Biochemist: The target is a RelE/StbE family addiction module toxin from Helicobacter pylori: MLLNGFDDSVLKEVILTLRKKEPLPPPFKDHALKGIWKPYRECHIKPDILLVYLVKDDELILVRLGSHSELF

The starting nanobody, numbered sequentially along its chain, is: EVQLQASGGGLVQPGGSLRLSCAASGIIFRLYTMSWYRQAPGKQREVVATILKSGSTIYQDSVEGRFTISRDMAKNTVYLQMNSLKPEDTAVYFCNAFDSSSGGANYWGQGTQVTVSS

In silico complex, binder last:
């Protein structure tokens, strides 16, 4: 159910922060995606685990979660 | 005024252990995401461990299983326990405090040198 070595409590805290529309701490390397992924964003839940998401109005839409190799 | 005081660096043999401390003043510690970064000569500064406001921890792959970040709320101090040290762990180590709720306030401590030499 969970990704290898992944603790979902980190993801829950990231989601809470994003729902409050607050900036993520720098280690998450949160940034906007470009090209076909516009206007989605991604952040690094762990160095090797990425979350692709979108904040639209008051909604947080989670698109993908997985290792770098699994998503790209 | 927020201040971070990092300490505990030193010279250690490979396989040894070292514990870094970062004492914070001027902040309520549980409101911050705390991280340890390191910078080796000629390299970019990189995050090695983070402890979130909830207490959840995140590690760089190269240190996972060897390093443990922890905090003591009563002493307003974050620690980095470093075990099974390797020469590639040689770097200046910095602590960092980040407050998402204040628009991203970001504070750095002075570095402490860790040298692992055979």
């Amino acid at each position: 159910m969970l990704l290898n070595g992944f603790d979902d409590s980190v993801l829950k805290e990231v989601i809470l922060t994003l729902r409050k529309k607050e900036p993520l701490p720098p280690p998450f390397k949160d940034h906007a995606l470009k090209g076909i992924w516009k206007p989605y964003r991604e952040c690094h839940i762990k160095p090797d685990i990425l979350l692709v998401y979108l904040v639209k109005d008051d909604e947080l839409i989670l698109v993908r979660l997985g290792s770098h190799s699994e998503l790209f | 005024e927020v201040q971070l005081q990092a300490s505990g660096g030193g010279l250690v043999q490979p396989g040894g252990s070292l514990r870094l401390s970062c004492a914070a003043s001027g902040i309520i510690f549980r409101l911050y995401t705390m991280s340890w970064y390191r910078q080796a000569p000629g390299k970019q500064r990189e995050v090695v461990a983070t402890i979130l406001k909830s207490g959840s921890t995140i590690y760089q792959d190269s240190v996972e299983g060897r390093f443990t970040i922890s905090r003591d709320m009563a002493k307003n101090t974050v620690y980095l326990q470093m075990n099974s040290l390797k020469p590639e762990d040689t770097a200046v180590y910095f602590c960092n405090a980040f407050d998402s709720s204040s628009g991203g306030a970001n504070y750095w401590g002075q570095g402490t040198q860790v040298t692992v030499s055979s």

Structural biologist: All structures here are modelled, and binding effects are predicted from those interfaces rather than measured.

Biochemist: What does S54Q+S100N+G104D do to the nanobody?

Structural biologist: S54 hydrogen-bonds to target E13 and S100 to the backbone of target P23, which G104 grazes. The variant is predicted to diminish binding, so the start remains our reference, the design to beat. With no reliable pose, disruption of those bonds is only a guess.

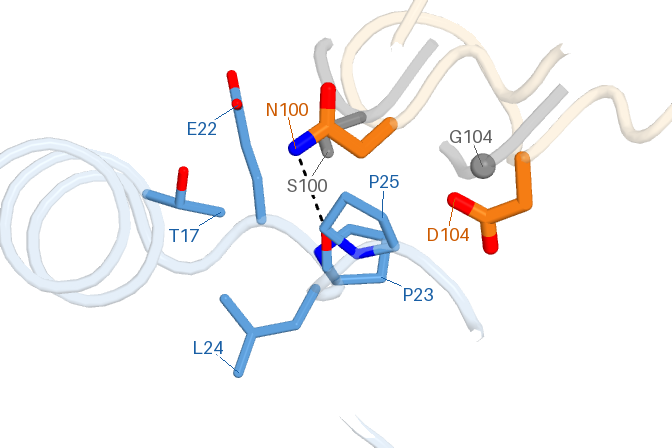
S100N+G104D near target E22 and P23, with old side chains gray, new ones orange and target residues blue. These views use one predicted model apiece and draw its polar contacts as dashes; only those that persist from model to model count as bonds in the text.

Biochemist: And S54Y+I58Y+F98V+N106V?

Structural biologist: S54 bonds to target E13, I58 rests against target V10 and F28, and F98 covers target P23 through P26, where N106 makes slight contact. This scores below the reference. Its placement is uncertain, but valine may cover that proline-rich stretch less well than a ring.

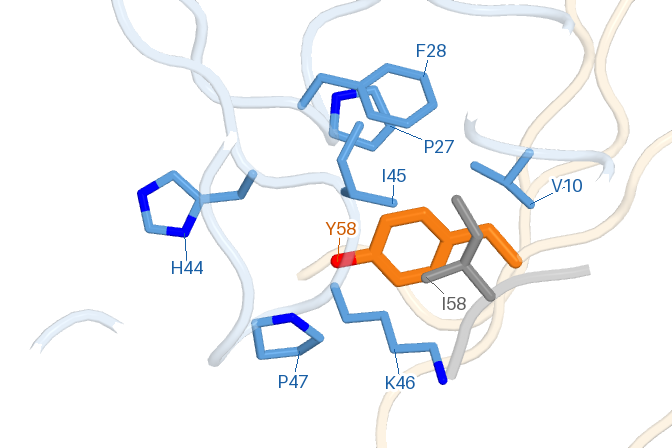
I58Y near target V10, F28 and I45.

Biochemist: What about K53P+S54G+D99R?

Structural biologist: K53 and S54 both hydrogen-bond to target E13, while D99 has no steady partner. The predicted effect is strongly positive, and this becomes the reference. P53 only brushes E13, G54 keeps a backbone bond to it, and R99 stays free. Binder S56 now nestles against target S9 and V10 and bonds to the S9 backbone. Proline and glycine may shape a turn that seats this loop, CDR2, more closely, though no change is isolated.

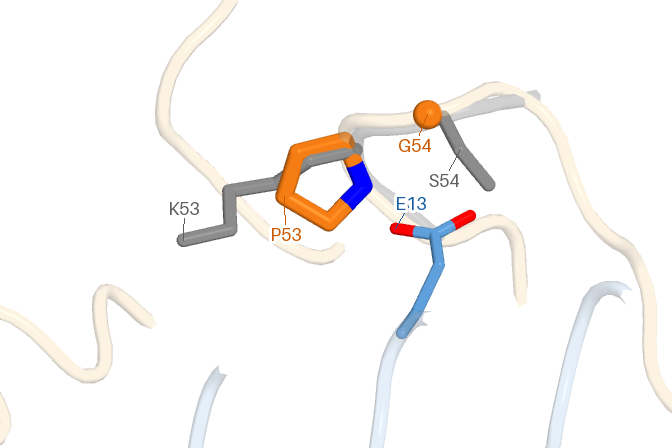
K53P+S54G beside target E13.

Biochemist: How does S35Y+L52P+Y59F fare?

Structural biologist: L52 sits against target V10, E13 and F28; S35 and Y59 skim target P27 and P47, respectively. It scores far below the reference, without a dependable pose. Proline could distort CDR2, and tyrosine may crowd position 35.

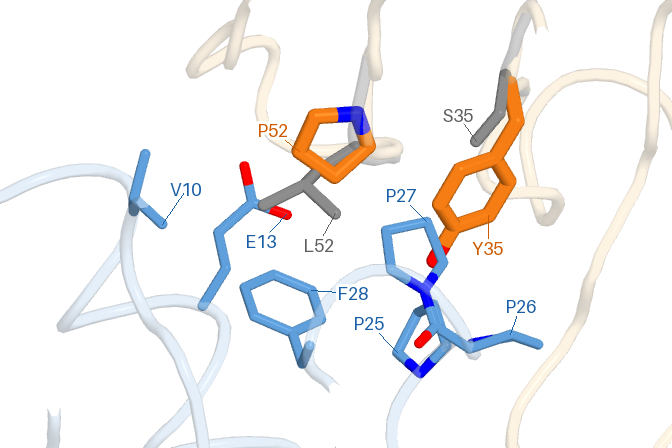
L52P+S35Y laid onto the reference pose, near target V10, E13, P27 and F28.

Biochemist: And S101K+G104N, in CDR3?

Structural biologist: S101 lightly touches target E22, and G104 target P23. The pair is predicted to diminish binding sharply. Both light contacts persist, and binder S56 and S100 gain others, including a bond from S100 to E22, while binder F98 loses P23. That loss may matter, but the contacts don't explain so large a drop.

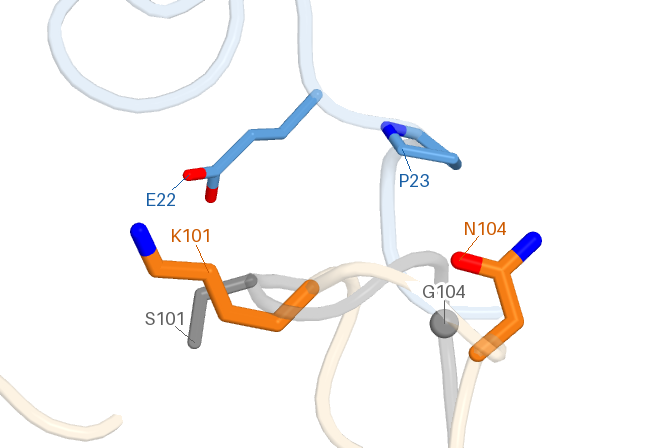
S101K+G104N beside target E22 and P23.

Biochemist: What happens with S56A+I58D+F98Y+R99D?

Structural biologist: S56 bonds to target S9 and E13, I58 meets target V10 and F28, F98 covers the target's proline-rich stretch, and R99 has no stable contact. The predicted effect is strongly negative. The pose is unresolved, though putting aspartate against a nonpolar patch could be costly.

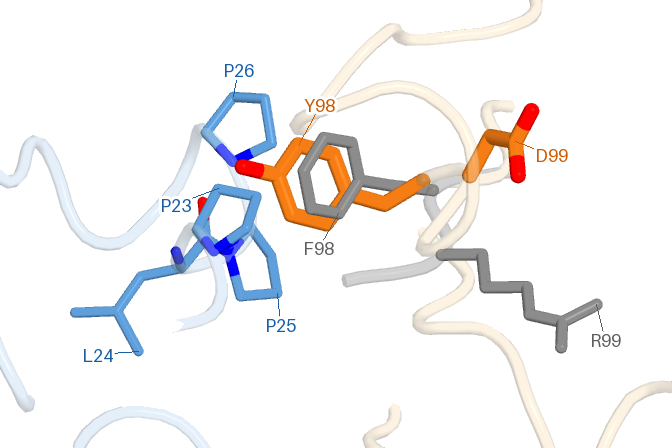
F98Y+R99D laid onto the reference pose, near target P23 through P26.

Biochemist: How about S35T+Y59F?

Structural biologist: S35 just reaches target P27, and Y59 target P47. The variant is predicted to boost binding and becomes the reference. T35 now sits against P27, while F59 remains marginal. Threonine's extra methyl plausibly fills a small gap by the proline ring, although F59 may contribute too.

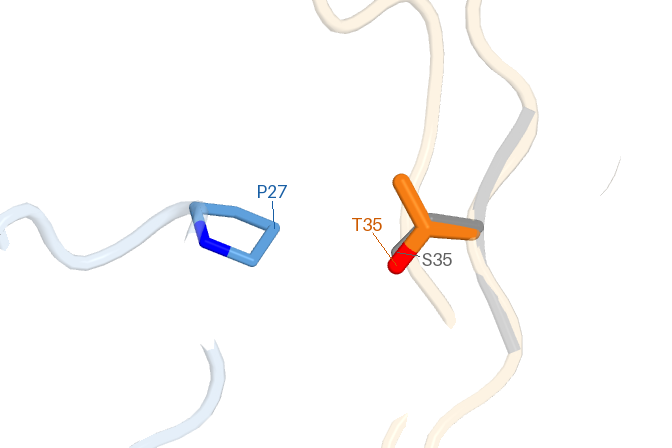
S35T beside target P27.

Biochemist: And L52N+P53F+G54Y+I58L?

Structural biologist: L52 and I58 share target V10 and F28; P53 grazes target E13, and the G54 backbone bonds to it. This scores far below the reference and cannot be placed reliably. It may sacrifice both the turn and leucine's nonpolar contact at 52.

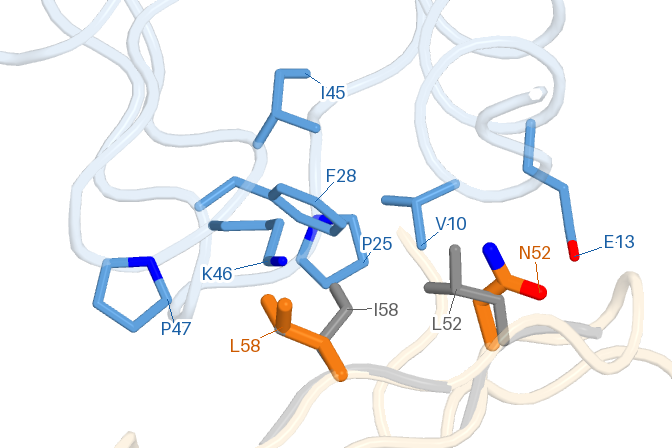
L52N+I58L laid onto the reference pose, near target V10, E13 and F28.

Biochemist: What does G54R+F98Y do?

Structural biologist: G54 bonds to target E13, and F98 spans target P23 through P26. The predicted effect is strongly negative. R54 keeps the backbone bond and adds contact with target E13 and L16, but Y98 retains only P25 and P26. The added hydroxyl may displace the ring, or arginine may strain the turn despite its new contacts.

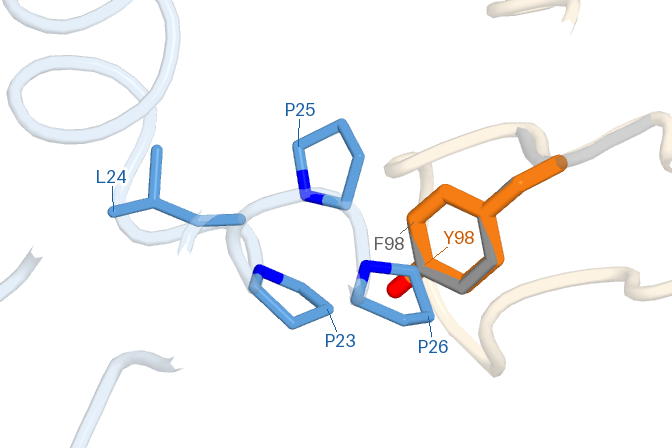
F98Y beside target P23 through P26.

Biochemist: What about T50N+S56G+T57N+S101Y?

Structural biologist: S56 bonds to target S9 and E13, while T50, T57 and S101 brush target P27, V10 and E22, respectively. It is predicted to diminish binding greatly. No trustworthy pose emerges; a third consecutive glycine might leave CDR2 too flexible.

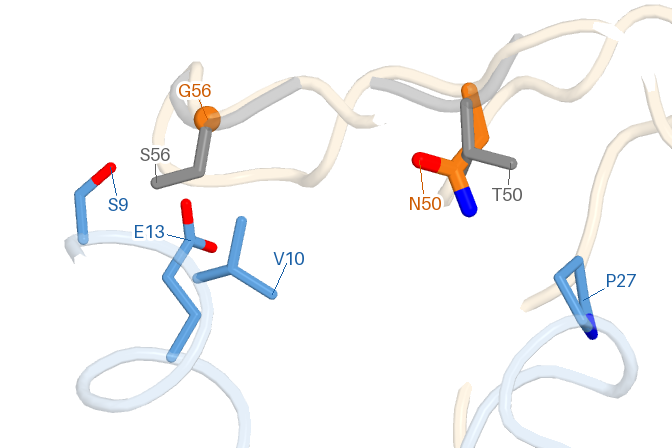
S56G+T50N laid onto the reference pose, near target S9, E13 and P27.

Biochemist: And T35Y+G54N+S101H?

Structural biologist: T35 leans on target P27, G54 bonds to target E13, and S101 skims target E22. This scores far below the reference, with uncertain geometry. Both variants with tyrosine at 35 fare badly, suggesting limited room there.

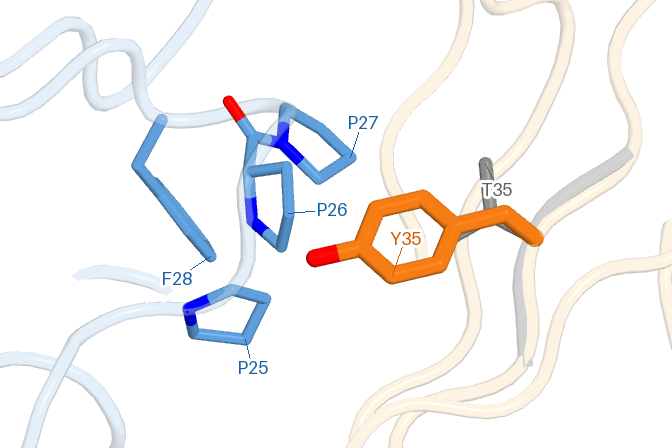
T35Y laid onto the reference pose, near target P25 through F28.

Biochemist: How does G54R+G55H+F98I+S100H compare?

Structural biologist: Both glycines make backbone bonds to target E13, F98 covers the target's prolines, and S100 bonds to target P23. The predicted effect is strongly negative. New contacts can't be assigned, but disturbing both loops at once is a plausible cause.

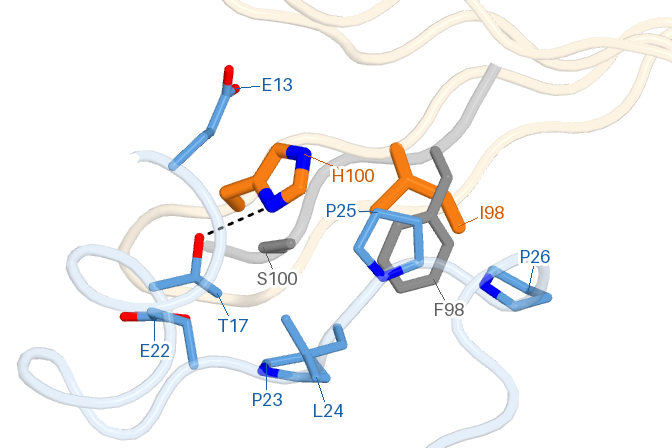
S100H+F98I near target E22 through P26.

Biochemist: And G54L+S100D?

Structural biologist: G54 bonds to target E13, and S100 to the backbone of target P23. The variant scores far below the reference and lacks a convincing pose. Proline's backbone can only accept a hydrogen bond, and aspartate normally cannot donate one, which may be part of the cost.

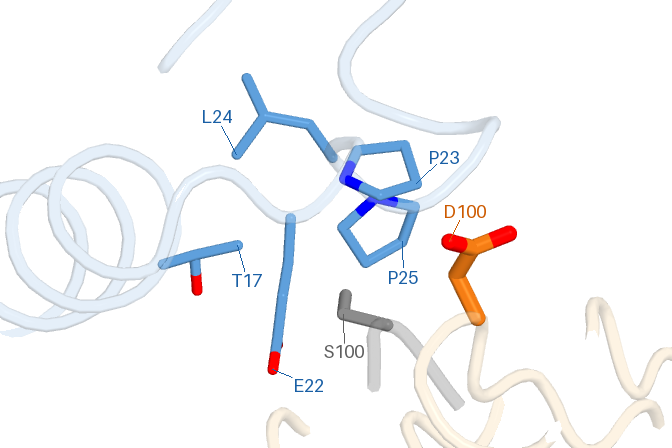
S100D near target E22 and P23.

Biochemist: What about reverting with T35S+P53K+G54S+R99D?

Structural biologist: T35 contacts target P27, P53 and G54 lie by target E13, and R99 has no steady partner. This is predicted to diminish binding substantially. K53 and S54 regain bonds to E13, but binder G55 loses its own, binder S56 loosens against target S9, and S35 hardly reaches P27. The fit of the whole loop seems to outweigh the recovered bonds.

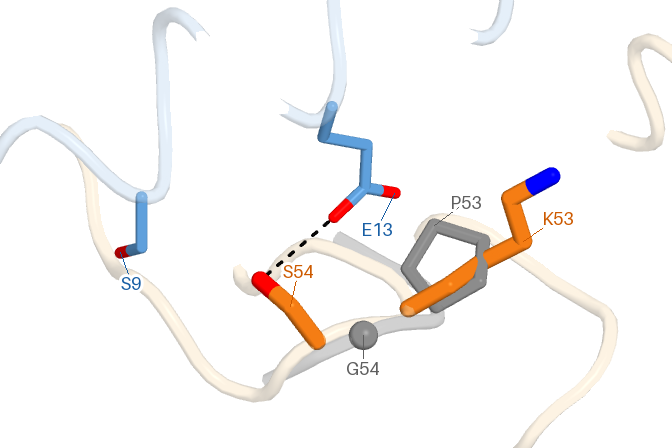
P53K+G54S near target S9 and E13.

Biochemist: And T35A+S56T+S101H+G104K?

Structural biologist: T35 meets target P27, and S56 target S9, V10 and E13; S101 and G104 graze target E22 and P23. The predicted effect is strongly negative, with no settled pose. Alanine may underfill position 35, while branched threonine may crowd the target helix at binder position 56.

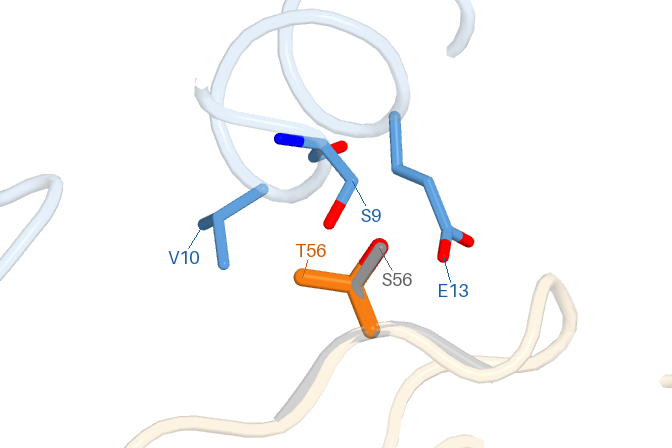
S56T laid onto the reference pose, near target S9, V10 and E13.

Biochemist: What does T35S+I58L+F59Y do?

Structural biologist: T35 rests on target P27, I58 on target V10 and F28, and F59 brushes target P47. It scores below the reference. L58 keeps both partners, but Y59 loses steady contact and S35 only grazes P27, although binder T50 now meets it. That again suggests the T35 and F59 pair is useful, though leucine could share the blame.

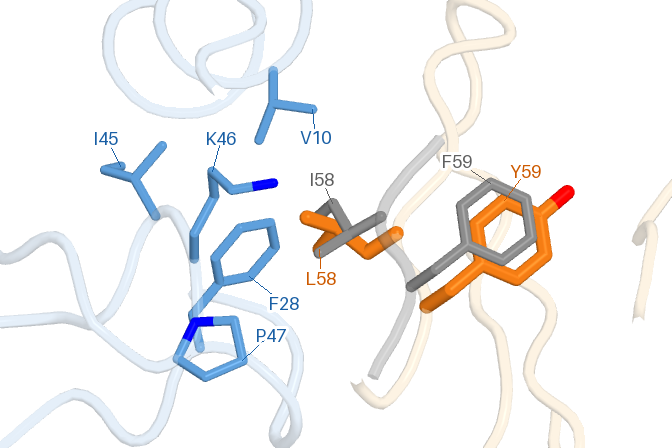
I58L+F59Y near target V10, F28 and P47.

Biochemist: How about S56A+I58N+S102G+N106E?

Structural biologist: S56 bonds to target S9 and E13, and I58 contacts target V10 and F28; S102 and N106 have no steady partners. The variant is predicted to boost binding and becomes the reference. A56 fits against S9, V10 and E13, keeping its backbone bond to E13. N58 retains V10 and trades F28 for a hydrogen bond to the backbone of target I45. G102 stays free, and E106 grazes target P26. The new bond and alanine's compact fit may explain the gain, but credit can't be divided.

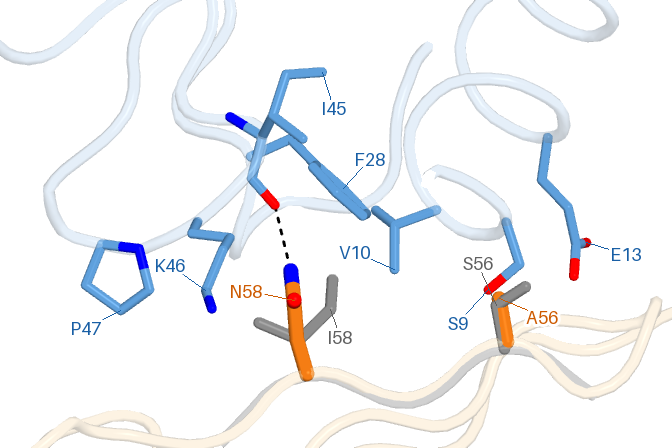
S56A+I58N near target S9, V10, E13 and I45.

Biochemist: And L52R+A56V+N58D+F98M?

Structural biologist: L52 touches target E13 and F28, A56 the target helix, N58 target V10 and I45, and F98 the target's prolines. This scores far below the reference. The pose is unreliable, but aspartate lacks asparagine's hydrogen-bond donor, and arginine and valine may be too bulky.

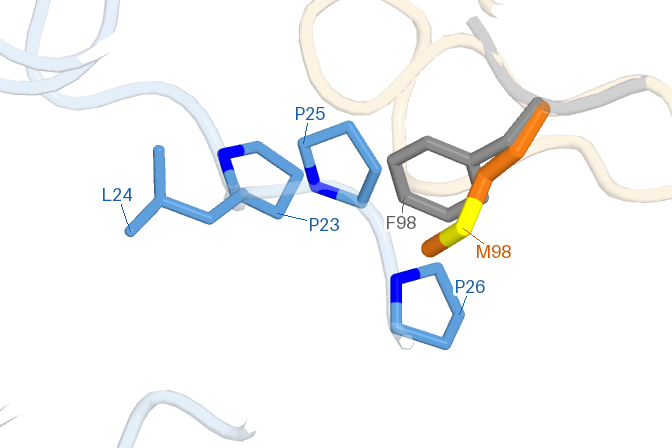
F98M laid onto the reference pose, near target P23 through P26.

Biochemist: What about T35V+L52H+G54T+F59L?

Structural biologist: T35 meets target P27, L52 target E13 and F28, G54 bonds to E13, and F59 skims target P47. The predicted effect is strongly negative. Without a clear pose, I can only suggest that threonine resists the turn and histidine suits F28 less well than leucine.

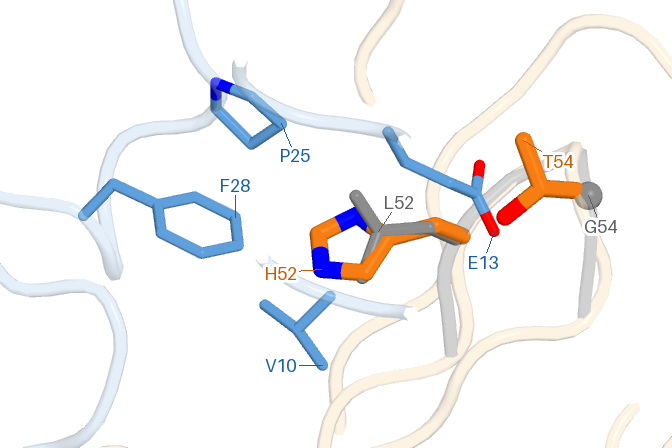
L52H+G54T laid onto the reference pose, near target V10, E13 and F28.

Biochemist: Which design comes out best overall?

Structural biologist: The one carrying S35T+K53P+S54G+S56A+I58N+Y59F+D99R+S102G+N106E. It scores far above the start and has a confidently predicted interface: EVQLQASGGGLVQPGGSLRLSCAASGIIFRLYTMTWYRQAPGKQREVVATILPGGATNFQDSVEGRFTISRDMAKNTVYLQMNSLKPEDTAVYFCNAFRSSGGGAEYWGQGTQVTVSS

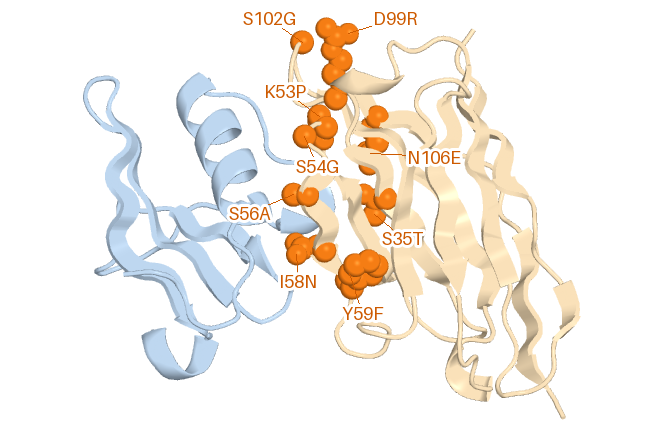
The final complex, with the target pale blue, the binder pale orange and side chains that differ from the start as orange spheres.

Biochemist: So what does this target want from a binder?

Structural biologist: The predictions favor a compact CDR2 against the target helix bearing S9, V10 and E13. Binder P53 leads into G54, G55 and A56, whose backbones bond to E13. Nearby, they favor leucine at binder position 52 against target F28, and asparagine at 58 reaching the backbone of target I45, though isoleucine also fits there.

Along the target's proline-rich stretch, they favor closely fitted surfaces: binder F98 across target P23 through P26, binder T33 on target P25, and binder T35 and V47 on target P27. Binder S100 supplies a small hydrogen-bond donor for target P23. Binder E64 also forms a modelled salt bridge with target K46, while binder D61 lies near the like-charged target D48, but no variant tests either.

The predictions argue against replacing binder L52, G54 or F98, adding bulk at 35 or 56, or placing aspartate at 58 or 100. Those warnings come from combined changes, so each is an inference: Y59F and S56A both appear in poorly scoring variants and also in the best design.